The target is the glutamate mutase sigma subunit of Fusobacterium nucleatum subsp. nucleatum: MAKKKIVIGVIGSDCHTVGNKIIHNKLEESGFDVVNIGALSPQIDFINAALETNSDAIIVSSIYGYGELDCQGIREKCNEYGLKDILLYIGGNIGSSNEKWENTEKRFKEMGFDRIYKPGTPIEETIIDLKKDFKI

The starting design is a 90-residue minibinder: SLSWRERLAQRRAPKRAGRTGVEDIERDVNEFIDYFRKHGTENTDFFGFPPTDAQVDETIADIQAKLSSLKAAGDLEGMMDAADRYLDLI

The target site includes a helix bearing hydrophobic Val18 and Ile22 alongside polar Lys21, Asn25 and Glu29, an acidic patch at Asp45 and Glu52, and strand residues such as Ile59 and Tyr117. Every structure and binding effect here is computed, not measured. Each design is built from the best so far, called the reference, and compared with it.

Problem: The starting binder has no reliable placement, so its contacts are unknown. How should changing its aspartate 62 to threonine, in helix 3, rank in predicted binding?

Solution: Far above the start, and this design becomes the reference. Thr62 rests against target Asn25 and Glu29, hydrogen bonding to the latter. Removing a negative charge beside that glutamate probably relieves repulsion.

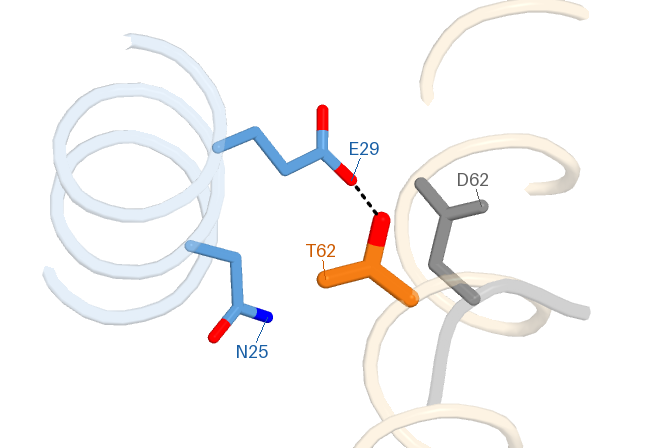
Aspartate 62 (gray) to threonine (orange), with target Asn25 and Glu29 (blue). The close-ups each come from a single predicted structure, whose polar contacts are dashed; some don't hold up in repeat predictions, and the text doesn't count them.

Problem: In binder helix 1, Trp4 lies against target Val35, Ile37, Asp45, Asn48 and Ala49 and hydrogen bonds to Glu52, while Arg7 pairs with target Asp45. Is a design changing tryptophan 4 to phenylalanine and arginine 7 to valine predicted to at least match the reference?

Solution: No, it falls far short, with no dependable placement. Neither new side chain can form those polar bonds, a plausible cause, though their effects cannot be separated.

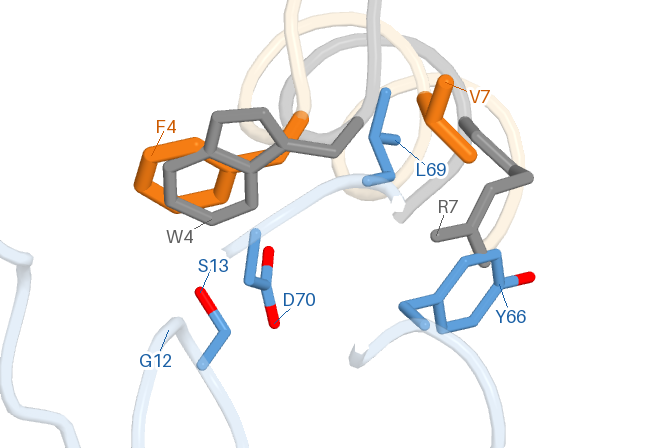
Tryptophan 4 to phenylalanine and arginine 7 to valine, binders superimposed, with target Gly12, Ser13, Tyr66, Leu69 and Asp70.

Problem: Binder Arg5 forms a salt bridge from helix 1 to target Glu52, and loop residue Pro51 touches target Ile22. Would arginine 5 to histidine with proline 51 to tryptophan weaken predicted binding?

Solution: Yes, greatly, and the complex becomes uncertain. Mostly uncharged histidine may forfeit the salt bridge, or tryptophan may disturb the loop.

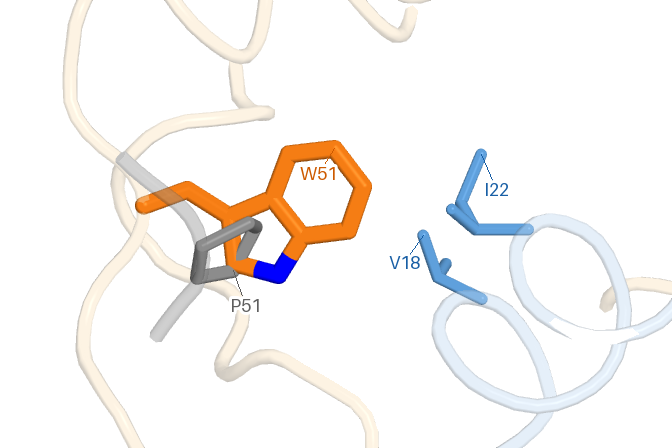
Proline 51 to tryptophan, with target Val18 and Ile22.

Problem: In the binder's loop, Thr44 has no consistent partner and Asp45 touches target Ile63; Tyr86 in helix 4 grazes target Lys21 and Asn25. Is predicted binding increased, decreased or unchanged by threonine 44 to isoleucine, aspartate 45 to phenylalanine and tyrosine 86 to leucine?

Solution: Decreased. Ile44 meets target Val18 and Gly19, Phe45 adds target Asn93, and Leu86's backbone bonds to target Lys21. Losses elsewhere, including binder Lys66's salt bridge to target Glu28, may outweigh these gains.

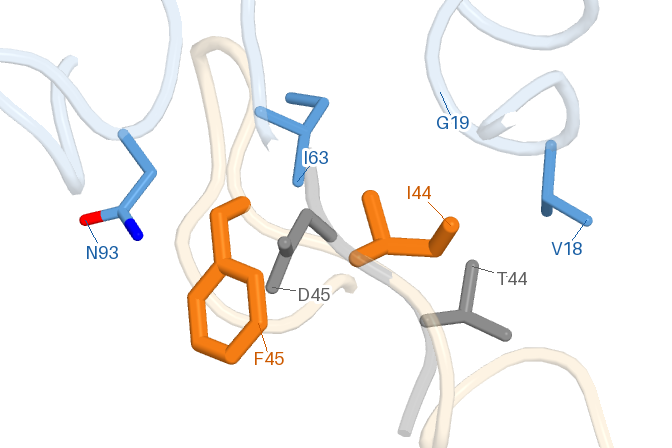
Aspartate 45 to phenylalanine and threonine 44 to isoleucine, with target Val18, Gly19, Ile63 and Asn93.

Problem: Binder Phe36 in helix 2 covers target Val18 and Ile22, and binder Thr59 in helix 3 shares Ile22. Does phenylalanine 36 to valine with threonine 59 to histidine cost predicted affinity?

Solution: Yes, it does. His59 adds target Lys21 and a hydrogen bond to Asn25, but Val36 reaches only Val18, and binder Thr62 leaves Asn25. The pair may fit the target helix less snugly.

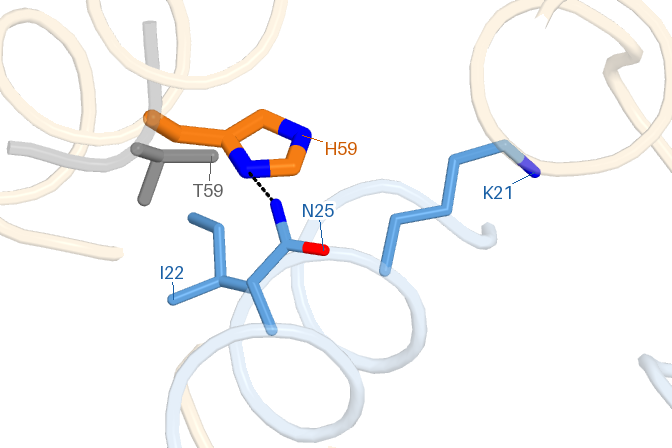
Threonine 59 to histidine, with target Lys21, Ile22 and Asn25.

Problem: Binder Trp4 spans the target patch around Val35, Ile37 and Glu52. If we change only tryptophan 4 to asparagine, should we expect improvement?

Solution: No, expect a steep decline, with no trustworthy binding arrangement. Asparagine can hydrogen bond, but this patch apparently needs tryptophan's broad nonpolar ring.

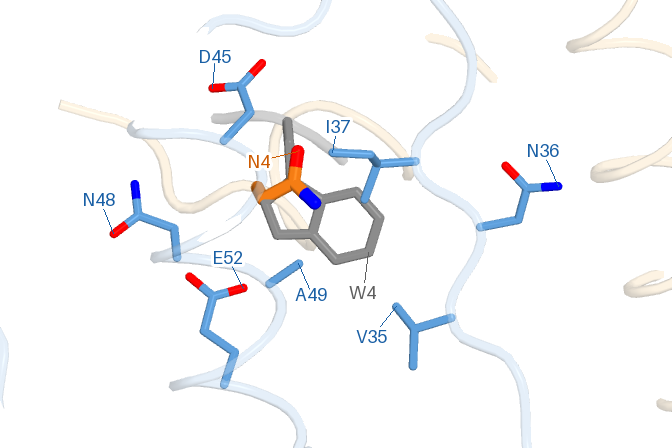
Tryptophan 4 to asparagine, with target Val35, Ile37, Asp45, Asn48, Ala49 and Glu52.

Problem: Leu89, in the binder's tail, contacts target Cys15 and Thr17. Where should leucine 89 to aspartate rank in predicted binding?

Solution: Below the reference. Asp89 hydrogen bonds to target Thr17 and pairs with Lys21, but packing contacts with target Ile22, Asn25 and Ile123 disappear elsewhere. The new bonds may not repay stripping water from a charge.

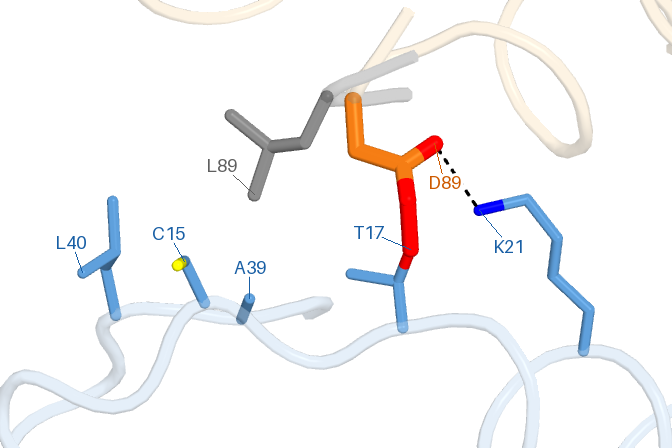
Leucine 89 to aspartate, with target Cys15, Thr17 and Lys21.

Problem: Binder Arg85 in helix 4 contacts target His24 and Asn36, while the tail's Leu89 touches target Cys15 and Thr17, and its Ile90 target Lys21. Do arginine 85 to glutamine, leucine 89 to glutamate and isoleucine 90 to tryptophan together meet the reference's standard of predicted binding?

Solution: Yes, they roughly match it, and the reference stays. The binder shifts: Gln85 keeps a hydrogen bond to His24, Glu89 touches Thr17, and Trp90 finds no lasting partner. Rearranged loop contacts may balance the losses.

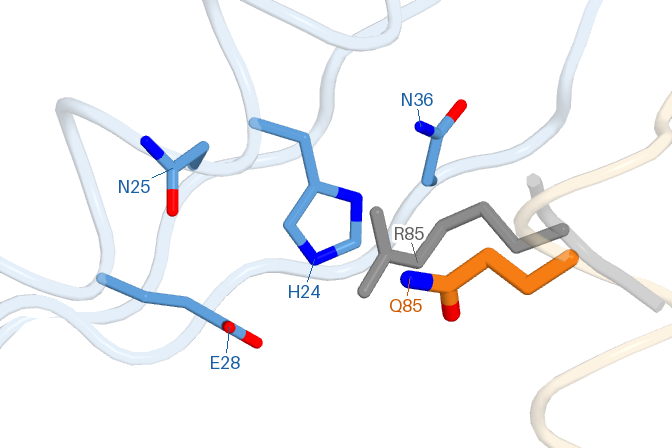
Arginine 85 to glutamine, with target His24, Asn25, Glu28 and Asn36.

Problem: Binder Arg11 in helix 1 skims target Gly38, Ala39 and Leu40, and binder Ile63 in helix 3 brushes target Asn25. Would arginine 11 to phenylalanine with isoleucine 63 to tyrosine be expected to bind less well?

Solution: Yes, less well. Phe11 makes no stable contact, and Tyr63 only grazes target Lys21. Neither ring seems to compensate for the accompanying loss of the salt bridge to target Glu28.

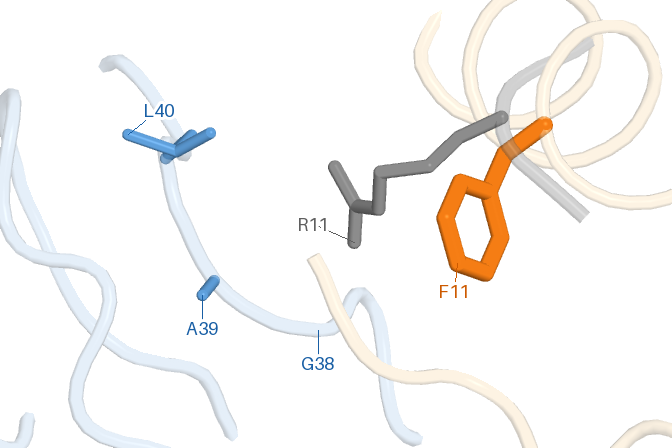
Arginine 11 to phenylalanine, with target Gly38, Ala39 and Leu40.

Problem: Binder Phe36 rests on target Val18 and Ile22; binder Arg85 bonds to target His24 and touches Asn36. How would you classify the effect on predicted binding of phenylalanine 36 to leucine with arginine 85 to leucine?

Solution: Greatly increased, and both replacements enter the reference. Leu36 scarcely reaches Val18, while Leu85 lies against target Lys21 and His24, and binder Tyr86 gains a backbone bond to Lys21. Removing a positive charge near that lysine may help, although neither replacement is tested alone.

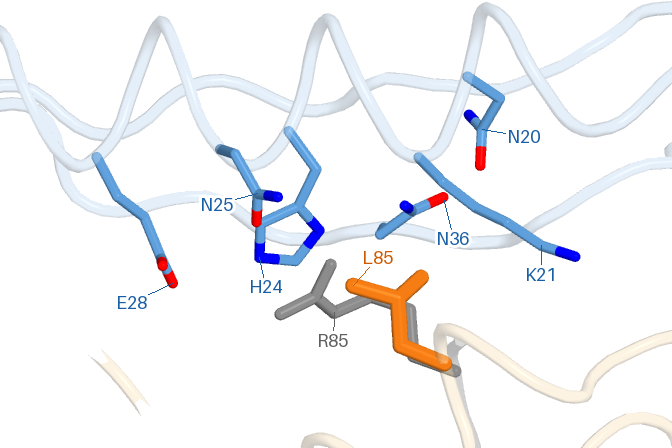
Arginine 85 to leucine, with target Lys21, His24 and Asn36.

Problem: Binder Glu58 in helix 3 pairs with target Lys26 but sits near the like-charged Glu124. Binder Tyr86 hydrogen bonds to target Lys21 and Asn25. Is predicted affinity lost with glutamate 58 to tryptophan and tyrosine 86 to tryptophan?

Solution: Yes, a great deal, and no convincing complex emerges. Giving up the salt bridge and crowding the target helix are both possible causes.

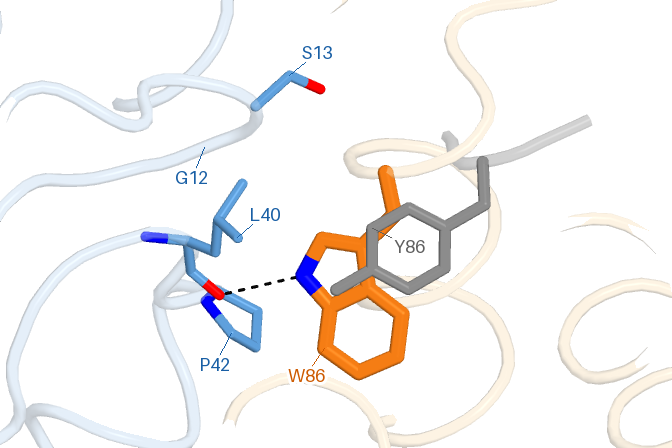
Tyrosine 86 to tryptophan, binders superimposed, with target Gly12, Ser13, Leu40 and Pro42.

Problem: Phe49 in the binder's loop lies over target Gly120. Should we expect phenylalanine 49 to glycine to improve binding?

Solution: No, expect a large decline, with the binder's position unresolved. Glycine removes the ring and frees the backbone, which probably unsettles the loop.

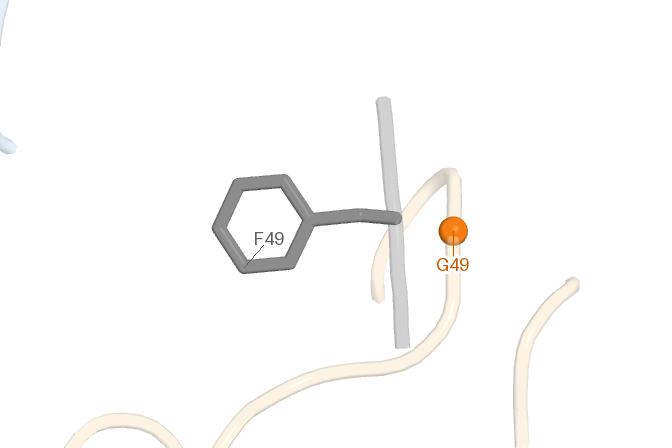
Phenylalanine 49 to glycine, binders superimposed, with no target residue near enough to draw.

Problem: Binder Asp45 contacts the target from His16 to Gly19, bonding to its backbone; Phe49 meets target Gly120, and Leu85 target Lys21 and His24. How should aspartate 45 to asparagine, phenylalanine 49 to serine and leucine 85 to phenylalanine together rank in predicted binding?

Solution: Below the reference. Ser49 bonds to Gly120's backbone and Phe85 adds target Asn36, but Asn45 makes only glancing contacts. Losing the aspartate's bonds or the loop's ring may be responsible.

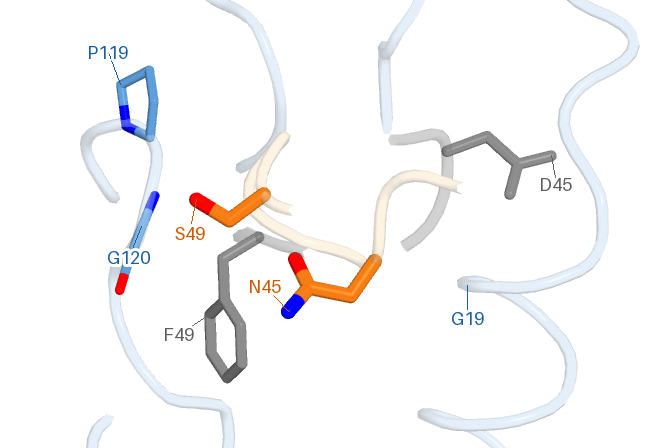
Aspartate 45 to asparagine and phenylalanine 49 to serine, binders superimposed, with target Gly19, Pro119 and Gly120.

Problem: In the binder's loop, Phe47 contacts target Ile23, Gly91, Tyr117 and Ile123, while Pro51 now lacks a regular partner. Binder Ile90 brushes target Thr17 and Lys21. Is a design with phenylalanine 47 to tryptophan, proline 51 to leucine and isoleucine 90 to tyrosine predicted to bind at least as well as the reference?

Solution: Yes, it far surpasses it and becomes the reference. Trp47 nestles among target Ile59, Ile90, Gly91, Tyr117, Thr121 and Ile123 and hydrogen bonds to Thr126. Leu51 meets target Ile22, while Tyr90 hardly engages. A larger ring with a hydrogen bond donor plausibly suits this mostly nonpolar pocket, but credit belongs to the three replacements together.

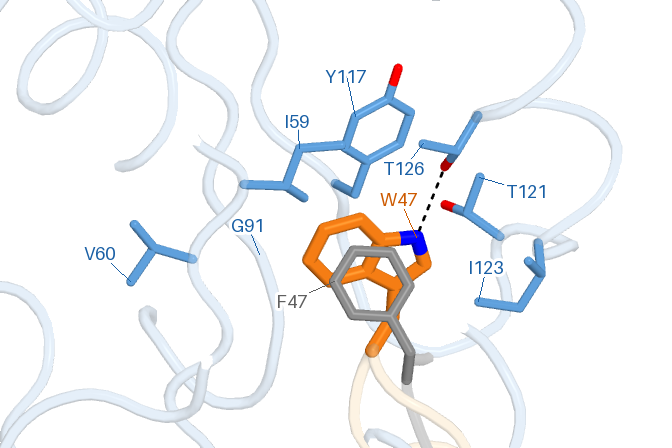
Phenylalanine 47 to tryptophan, with target Ile59, Tyr117, Ile123 and Thr126.

Problem: Phe46 in the binder's loop sits among target Gly9, Gly19, Asn20, Ile23, Val60 and Ser61. Would phenylalanine 46 to glutamine weaken modelled binding?

Solution: No, it stays about level, and the reference is kept. Gln46 touches target Gly19, Ile23 and Ile123 and retains a backbone bond to Ser61. That bond and the repacking of binder Trp47 may cushion the change.

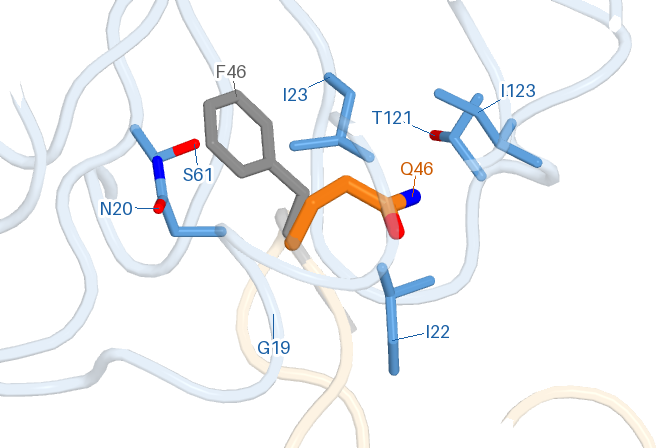
Phenylalanine 46 to glutamine, with target Gly19, Ile23, Ser61 and Ile123.

Problem: Binder Phe49 covers target Pro119 and Gly120, and the tail's Asp88 bonds through its backbone to target Lys21. Does predicted binding rise, fall or hold with phenylalanine 49 to tyrosine and aspartate 88 to glutamate?

Solution: It falls. Tyr49 keeps the same partners and Glu88 adds target Thr17, Gly38 and Ala39, although binder Tyr86 loses its packing against target Asn25. These contacts do not clearly explain the decline.

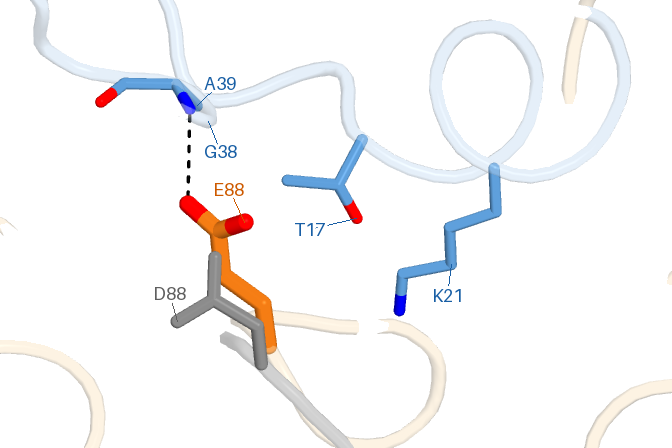
Aspartate 88 to glutamate, with target Thr17, Lys21, Gly38 and Ala39.

Problem: Binder Leu87 in helix 4 just reaches target Lys21. Does leucine 87 to tryptophan sacrifice predicted affinity?

Solution: No, it is roughly preserved, and the reference stands. Trp87 also only skims Lys21, suggesting a peripheral position.

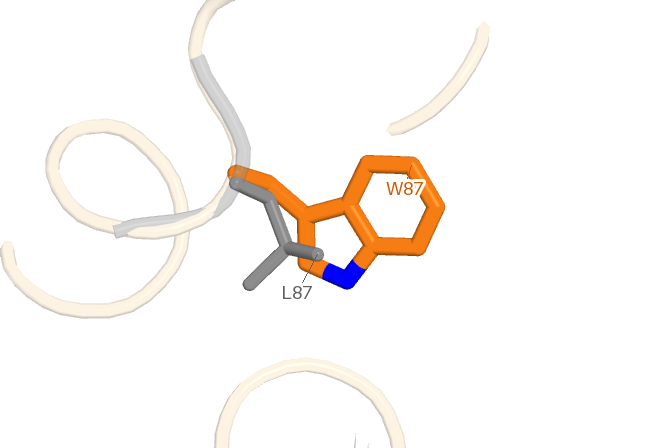
Leucine 87 to tryptophan, with no target residue near enough to draw.

Problem: Binder Leu36 grazes target Val18, and Thr62 rests on target Asn25. Should we expect improvement from leucine 36 to methionine with threonine 62 to lysine?

Solution: No, expect no meaningful change, so neither is kept. Met36 settles against Val18, and Lys62 forms a salt bridge with target Glu29. However, Lys62 also approaches the positive target Lys26, which loses its bridge to binder Glu58, so the effects may cancel.

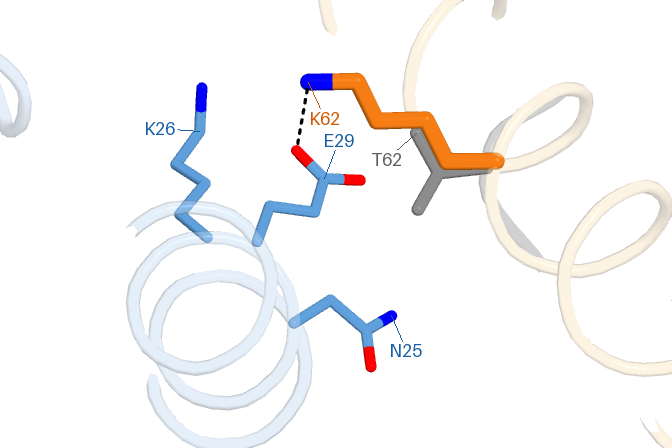
Threonine 62 to lysine, with target Asn25, Lys26 and Glu29.

The best design overall, predicted to bind far better than the start, carries Leu36, Trp47, Leu51, Thr62, Leu85 and Tyr90: SLSWRERLAQRRAPKRAGRTGVEDIERDVNEFIDYLRKHGTENTDFWGFPLTDAQVDETIATIQAKLSSLKAAGDLEGMMDAADLYLDLY

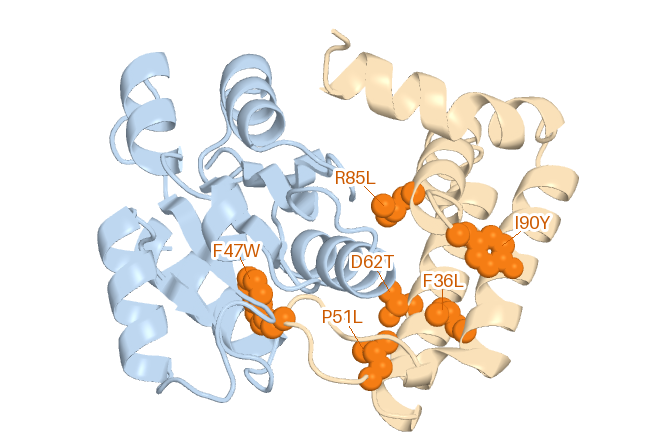
The final complex, with the target pale blue, the binder pale orange and side chains that differ from the start as orange spheres.

The predictions favor a binder with tryptophan at position 4 against target Val35 and Ile37, and arginines at 5 and 7 facing the nearby acids. In the binder's loop, they favor phenylalanine at 49 over target Gly120 and, on evidence from combined replacements, tryptophan at 47 in the pocket by target Tyr117 and leucine at 51 on target Ile22. Along the target helix, they favor threonine over aspartate at binder position 62 and leucines at 36 and 85 as a pair, with binder Glu58, Lys66 and Tyr86 supplying polar bonds.

Binder position 46 tolerates glutamine, and 87 tolerates tryptophan. The predictions discourage small side chains at 4 or 49, aspartate at 62 or 89, and paired tryptophans at 58 and 86. New contacts alone are a poor guide, since several designs gain them locally while losing others across the interface.